The target was the MSP domain-containing protein from Cellvibrio.

Target sequence: MEGTNTAVVGIGVDKQGIPFLAAKEIIVAPGQKILFAGPDEFIVVFKKKKSPNRKIENPSKNGVVVISVPNQIFEQSEFVEEFRKNSEVRFSYGVIVNGKELDPDIIVRRR

Starting minibinder sequence: QLFFFPVLNPKQTIKFLLLFDIKDLFEKFSPKEIEKEIKKRYSRTKTVLNFLLKNSDEKQQKEAKENLKKLEKEFEKLMELAKKKAQ

A model of the two together, with the target as the first chain:
């Protein structure tokens, strides 16, 4: 399979040690990969037991977390109704750095 | 002061991951601390660009290849500046 566009998301830490992202929402498609790049140690934590990759906690490795969105995510039983109703599935997540958290969203849509 | 993009293309990756607040780093830290931080940023930035080279579409792969060369040049410049500050 030809490669897909990868969404690269930078995670920064301000002078007060609070994490920040460039945007509140990231829009991706089934089969796309999301690459978070941040400080040495951070965790991407999905909320309400709702995760695109079935992992709630995604700790960084060398400042990087990769989230792969399944090709058949809209056909999974837990997401079928939300997709039918809204034409998208929304995943709330947090980025934790040094015990401080920022709470953005990932939205999965068809292209 | 800070430039944020929702999704970083390979060119923006160096700017955000390696060069972020670089002036503050040089102003506020010792040469040894500066070297350590630059090496960490280089390793992370290289990991991202290598991922794109291997796992992304053709456009991102081509851009990642170009920016890996730029990354090496920027890293060498930053390490030389850190060494000069130690003198």
């Amino acid at each position: 399979m030809e490669g897909t566009n990868t969404a690269v998301v930078g995670i920064g830490v301000d002078k007060q040690g609070i994490p920040f992202l460039a945007a509140k929402e990231i829009i991706v498609a089934p089969g796309q990969k999301i690459l978070f790049a941040g400080p040495d140690e951070f965790i991407v934590v999905f909320k309400k037991k709702k995760s695109p990759n079935r992992k709630i906690e995604n700790p960084s490795k060398n400042g990087v977390v990769v989230i792969s969105v399944p090709n058949q995510i809209f056909e999974q039983s837990e997401f079928v109704e939300e997709f039918r109703k809204n034409s998208e599935v929304r995943f709330s997540y947090g980025v934790i750095v040094n015990g401080k958290e920022l709470d953005p969203d990932i939205i999965v849509r068809r292209r | 002061q800070l430039f944020f993009f929702p999704v970083l293309n390979p060119k923006q990756t160096i700017k955000f991951l390696l060069l972020f607040d670089i002036k503050d780093l040089f102003e506020k830290f010792s040469p040894k601390e500066i070297e350590k931080e630059i090496k960490k940023r280089y390793s992370r930035t290289k990991t991202v660009l290598n991922f794109l080279l291997k796992n992304s579409d053709e456009k991102q792969q081509k851009e990642a290849k170009e920016n890996l060369k730029k990354l090496e040049k920027e890293f060498e410049k930053l390490m030389e500046l850190a060494k000069k500050k130690a003198q």

All structures and outcomes described here were predicted by a model, and none was measured in an experiment.

## Variant 1: Phe51→Tyr

Swapping Phe51→Tyr in the binder's third helix weakened predicted binding. Phenylalanine had rested against target Thr6, Lys33, Leu35 and Val66, and tyrosine kept all but Thr6. Its added hydroxyl may have suited this largely nonpolar patch poorly. The starting design remained the current lead.

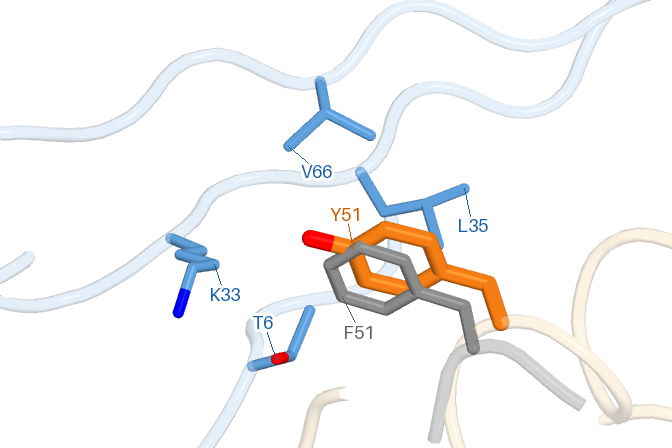
Binder Phe51→Tyr, with the old side chain in gray, the new one in orange, and target Thr6, Lys33, Leu35 and Val66 in blue. Each close-up shows one of several predicted models, with close polar atoms joined by dashes; only those that persist from model to model count as bonds in the text.

## Variant 2: Leu2→His, Phe3→Ile, Phe5→Ile

Together, Leu2→His, Phe3→Ile and Phe5→Ile in the binder's N-terminal strand came out ahead in the prediction. The old residues had at most brushed the target. In a shifted pose, Ile3 lay against target Val97, Lys100, Glu101 and Leu102, and Ile5 against target Ile11, Val95, Leu102 and Pro104. Binder His2, Phe4 and Ile5 gained backbone hydrogen bonds to target Asp14, Gly12 and Ala23, respectively, although binder Lys40 lost its salt bridge to target Asp40.

Isoleucine favors strand geometry, which may have helped the chains pair, but no single swap could be credited. This variant became the current lead.

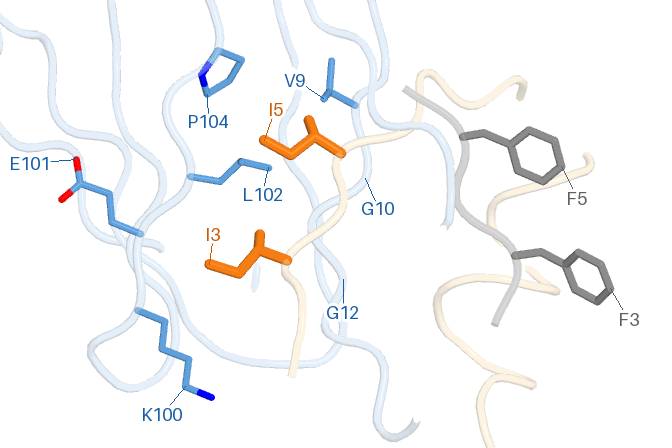
Binder Phe3→Ile and Phe5→Ile, with the old binder laid onto the new pose, near target Gly10, Gly12, Glu101, Leu102 and Pro104.

## Variant 3: Asp24→Asn

With Asp24→Asn in its second helix, the binder was predicted to bind far worse. Aspartate had only grazed target Lys15, and asparagine made no lasting contact. The pose shifted, and the binder's first three residues lost interactions. Attraction between aspartate and lysine may have mattered, but so faint a contact did not explain the size of the drop.

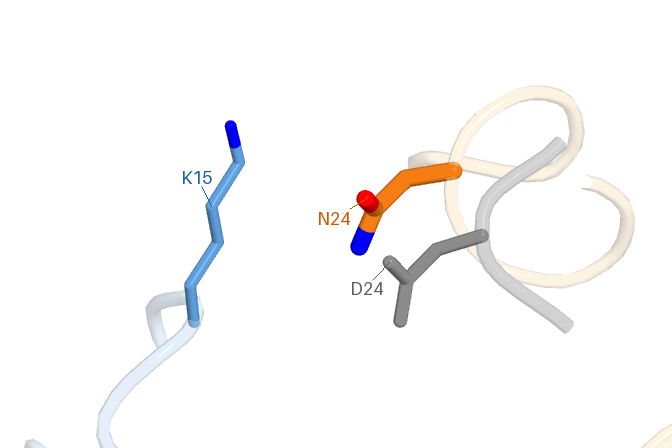
Binder Asp24→Asn beside target Lys15.

## Variant 4: Gln1→His

Predicted binding was far weaker after Gln1→His at the binder's tip. Glutamine had leaned on target Val13, whereas histidine only skimmed target Asp14. Binder Pro6 also lost target Phe20, and binder Ser56 lost its hydrogen bond to target Thr6. A rigid ring perhaps fitted less readily than flexible glutamine.

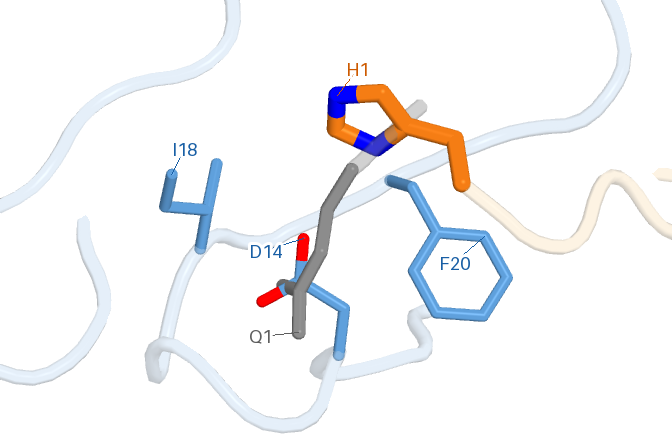
Binder Gln1→His, with the old binder laid onto the new pose, near target Asp14, Ile18 and Phe20.

## Variant 5: Pro6→Met

The strand swap Pro6→Met was computed to be favorable. Both residues formed a backbone hydrogen bond with target Gly10, but methionine traded packing on target Gly10 and Phe20 for Leu21. Binder Phe4 gained target Pro19, while binder Ile5 moved from target Ile11, Val95 and Leu102 to Ala23 and Ile26.

Proline restricts the backbone and lacks an amide hydrogen, so replacing it plausibly let the strand settle while supplying a longer hydrophobic side chain. Met6 was carried forward in the current lead.

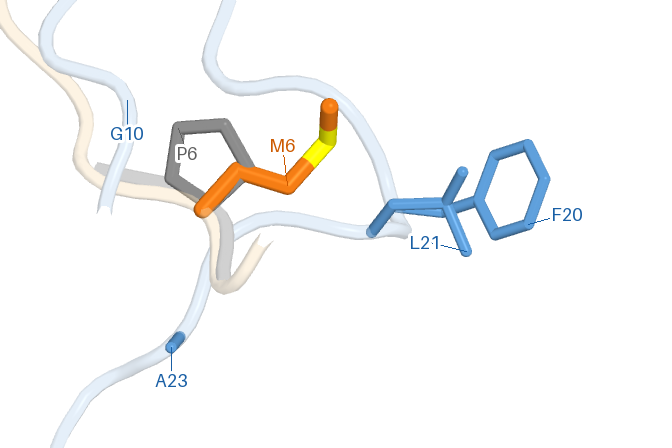
Binder Pro6→Met among target Gly10, Phe20, Leu21 and Ala23.

## Variant 6: Lys40→Ile

Lys40→Ile, in the third helix, came out behind in the prediction. Lysine had hardly reached target Pro39, and isoleucine found no partner. Farther away, binder Phe4 and Ile5 lost their newly gained packing. Isoleucine may have suited an exposed helix position less well, but the local contacts offered little explanation.

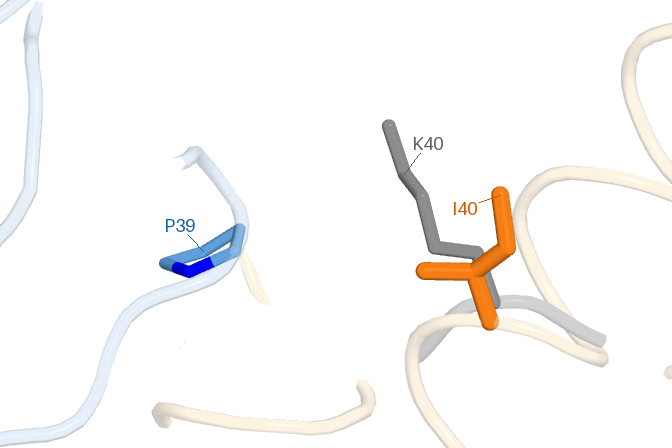
Binder Lys40→Ile near target Pro39.

## Variant 7: Ile5→Tyr, Leu17→Phe, Asp57→Leu

Combining Ile5→Tyr in the strand, Leu17→Phe in the first helix and Asp57→Leu in a loop made predicted binding much weaker. Tyr5 kept the backbone bond to target Ala23 but lost target Ile26 and Pro104. Phe17 reached beyond target Ala37 to Gly10 and Gly38, while Leu57 gave up a backbone bond to target Thr4. The larger rings may have crowded the interface, though the three effects could not be separated.

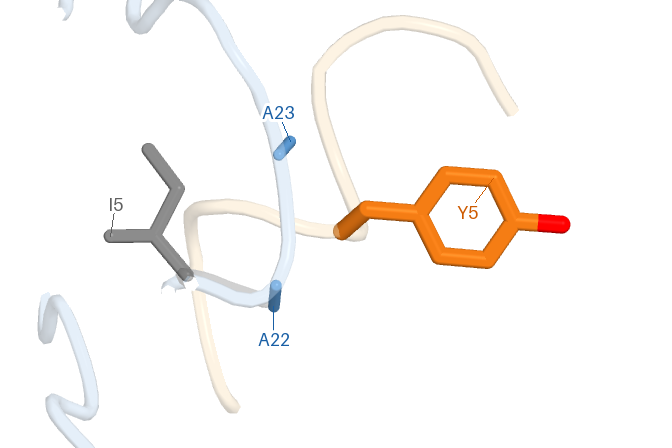
Binder Ile5→Tyr, with the old binder laid onto the new pose, beside target Ala22 and Ala23.

## Variant 8: Leu17→Ala

The first-helix swap Leu17→Ala was computed to be strongly unfavorable. Leucine had packed against target Ala37, which alanine no longer reached, and binder Phe4, Ile5 and Met6 each lost some packing. Leucine's length probably helped brace the helix against the target.

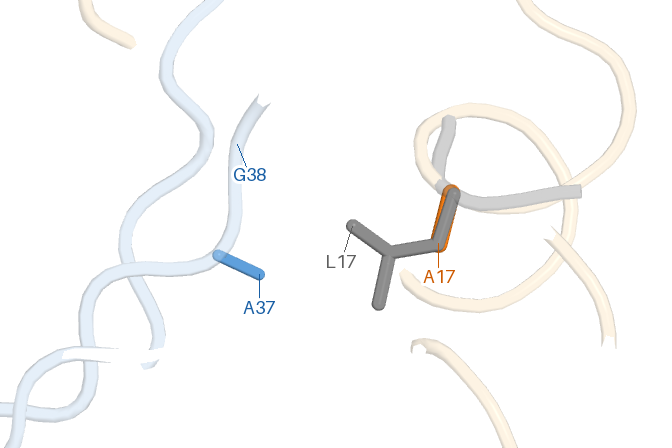
Binder Leu17→Ala next to target Ala37 and Gly38.

## Variant 9: Phe51→Glu

A variant carrying Phe51→Glu was predicted to bind worse. Of the ring's target partners, Lys33, Leu35 and Val66, glutamate retained only Leu35, and no salt bridge to Lys33 appeared. Taken with the tyrosine result, this suggested that the patch preferred a wholly nonpolar side chain, even with a lysine at hand.

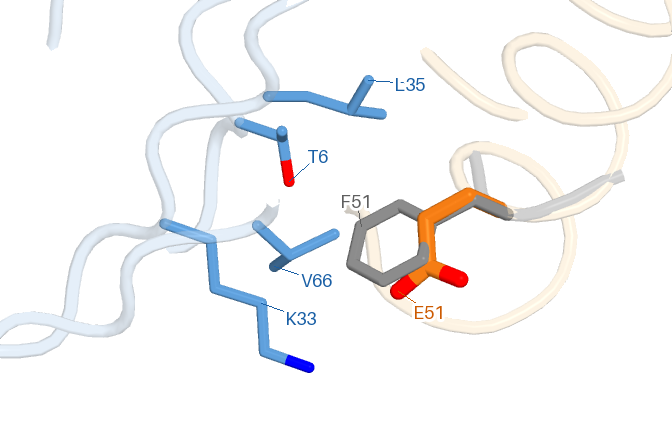
Binder Phe51→Glu with target Thr6, Lys33, Leu35 and Val66.

## Variant 10: Val7→Asn, Phe16→Tyr, Asp24→Ser

Val7→Asn in the strand, with Phe16→Tyr and Asp24→Ser in the first two helices, came out far behind in the prediction. Phe16 had covered target Gly10 and Ile11, but tyrosine held neither. Binder position 7 made only glancing contacts before and after, and position 24 had no stable ones. Binder Phe4 also lost target Val13 and Asp14. The cost of burying tyrosine's hydroxyl was one possible cause, but that swap was never tested alone.

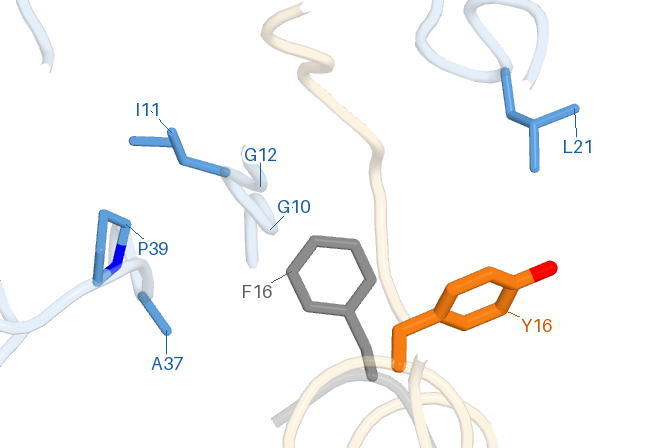
Binder Phe16→Tyr near target Gly10, Ile11, Gly12, Leu21, Ala37 and Pro39.

## Variant 11: Ile3→Leu

Ile3→Leu in the strand left predicted binding about the same. Leucine met the same target residues, Val97, Lys100, Glu101 and Leu102, suggesting that size and hydrophobicity mattered more here than the position of the branch. The current lead kept Ile3.

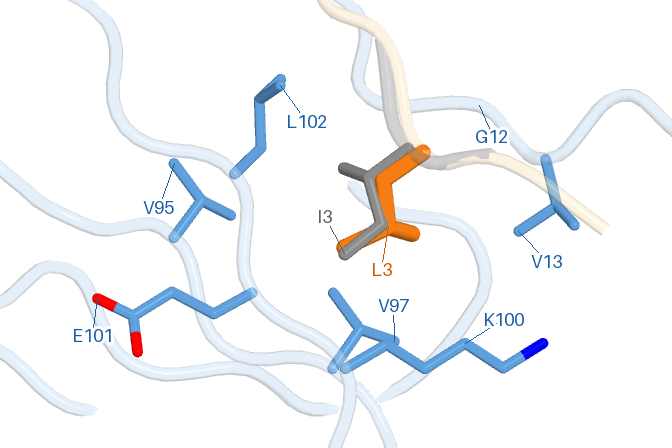
Binder Ile3→Leu among target Val95, Val97, Lys100, Glu101 and Leu102.

## Variant 12: Glu58→Lys

The fourth-helix swap Glu58→Lys came out roughly level in the prediction and was not kept. It removed a negative charge close to target Glu2, but lysine formed no persistent contact in return. The repulsion had probably cost little, as is common where water screens charges.

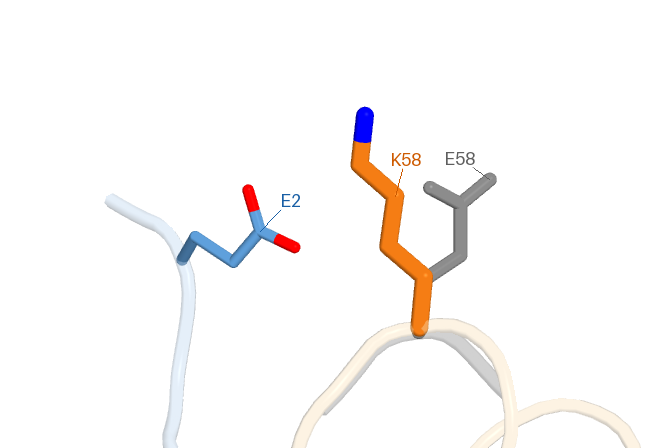
Binder Glu58→Lys near target Glu2.

## Variant 13: His2→Leu, Ile3→Leu, Phe4→Leu

Predicted binding was weaker with His2→Leu, Ile3→Leu and Phe4→Leu along the strand. Leu2 lacked histidine's backbone bond to target Asp14. Leu4 stayed bonded to target Gly12 but packed only against target Phe20, whereas phenylalanine had spanned target Gly12, Val13, Asp14, Pro19 and Ala22. Since Ile3→Leu alone had been neutral, the other two swaps were the likelier causes.

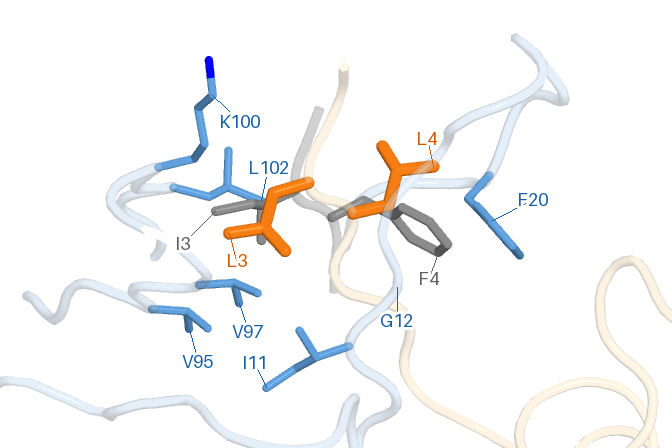
Binder Ile3→Leu and Phe4→Leu with target Gly12, Phe20, Val95, Val97 and Leu102.

## Variant 14: Phe4→Ser, Glu58→Asp, Gln60→Ser

Phe4→Ser in the strand, plus Glu58→Asp and Gln60→Ser in the fourth helix, was computed to be highly unfavorable. Ser4 preserved the backbone bond to target Gly12 but lost the ring's broad packing. Ser60 lost glutamine's contact with target Asn5 and its hydrogen bond to the backbone of target Thr6, while Asp58 had no partner. Shortening side chains at both ends of the interface probably contributed, in unknown shares.

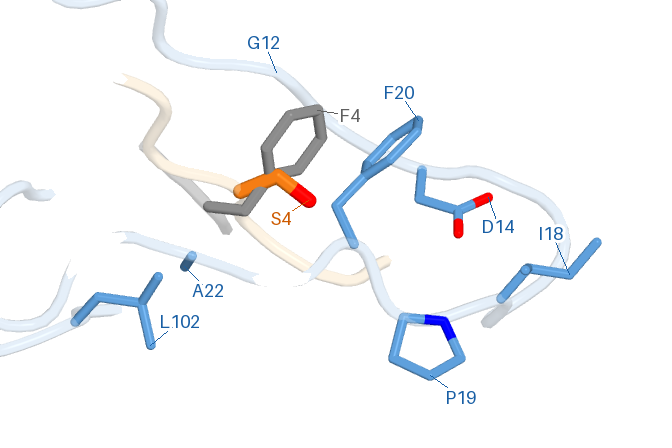
Binder Phe4→Ser near target Gly12, Asp14, Pro19, Phe20 and Ala22.

## Variant 15: Leu8→Val

After Leu8→Val, in the loop following the strand, the binder was predicted to bind worse. The backbone bond and packing with target Val8 survived, but contact with target Val9 and Gly10 did not. Valine, one carbon smaller, seemed too short to cover this stretch.

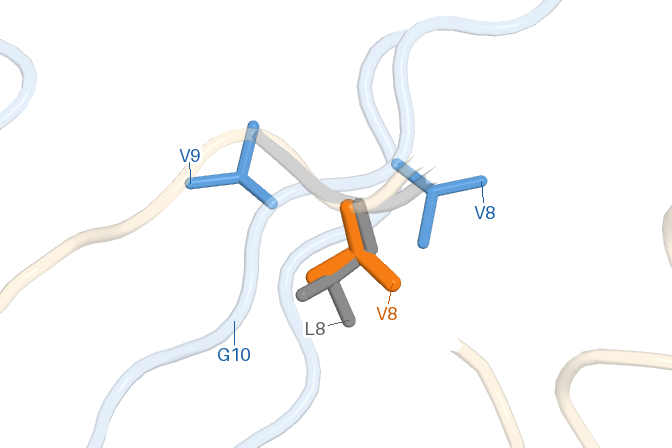
Binder Leu8→Val alongside target Val8, Val9 and Gly10.

## Variant 16: Asp57→His

The loop swap Asp57→His made little difference to predicted binding and was not adopted. Aspartate's packing and backbone bond with target Thr4 gave way to packing against target Asn5, and binder Phe51 regained target Thr6. The backbone bond therefore appeared replaceable.

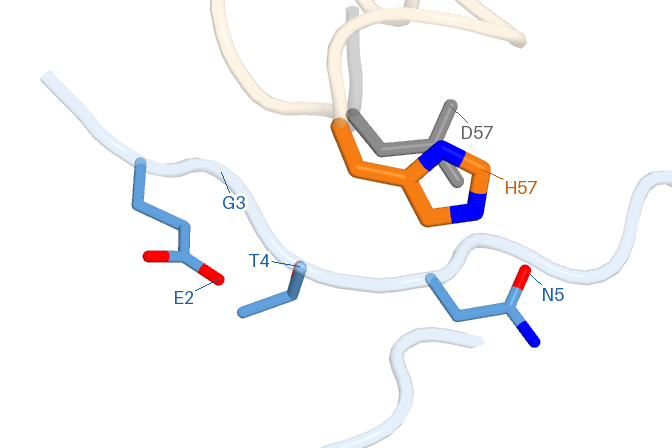
Binder Asp57→His beside target Glu2, Gly3, Thr4 and Asn5.

## The final design

The best design overall was variant 5, carrying Leu2→His, Phe3→Ile, Phe5→Ile and Pro6→Met. It was predicted to bind far better than the starting design, with a confidently modelled interface.

Final sequence: QHIFIMVLNPKQTIKFLLLFDIKDLFEKFSPKEIEKEIKKRYSRTKTVLNFLLKNSDEKQQKEAKENLKKLEKEFEKLMELAKKKAQ

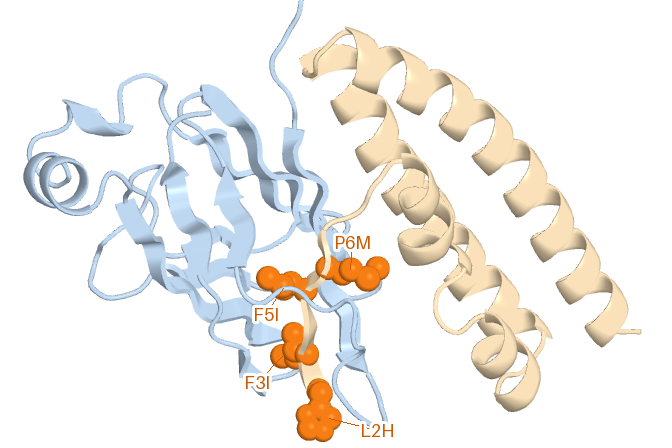
The whole final complex, with the target in pale blue, the binder in pale orange, and side chains that differ from the start as orange spheres.

## What this target wants from a binder

The predictions favored an extended binder N-terminus whose backbone paired with target Val8, Gly10, Gly12, Asp14 and Ala23. Along that binder segment, they favored Gln1, His2, isoleucine or leucine at 3, a broad ring at 4, Ile5, methionine over proline at 6, and leucine's reach at 8. The evidence for positions 2, 4 and 5 came only from combined swaps.

From the binder's helices, the predictions favored nonpolar packing: Leu17 on target Ala37, and Phe51 on target Lys33, Leu35 and Val66. Less direct evidence supported Phe16 over target Gly10 and Ile11, and Gln60 bonded to target Thr6. Binder Asp24 and Lys40 were best left alone despite their sparse contacts, while positions 57 and 58 each tolerated a swap. The changes to avoid were shortening well-packed side chains, adding polarity at position 51 and placing histidine at position 1.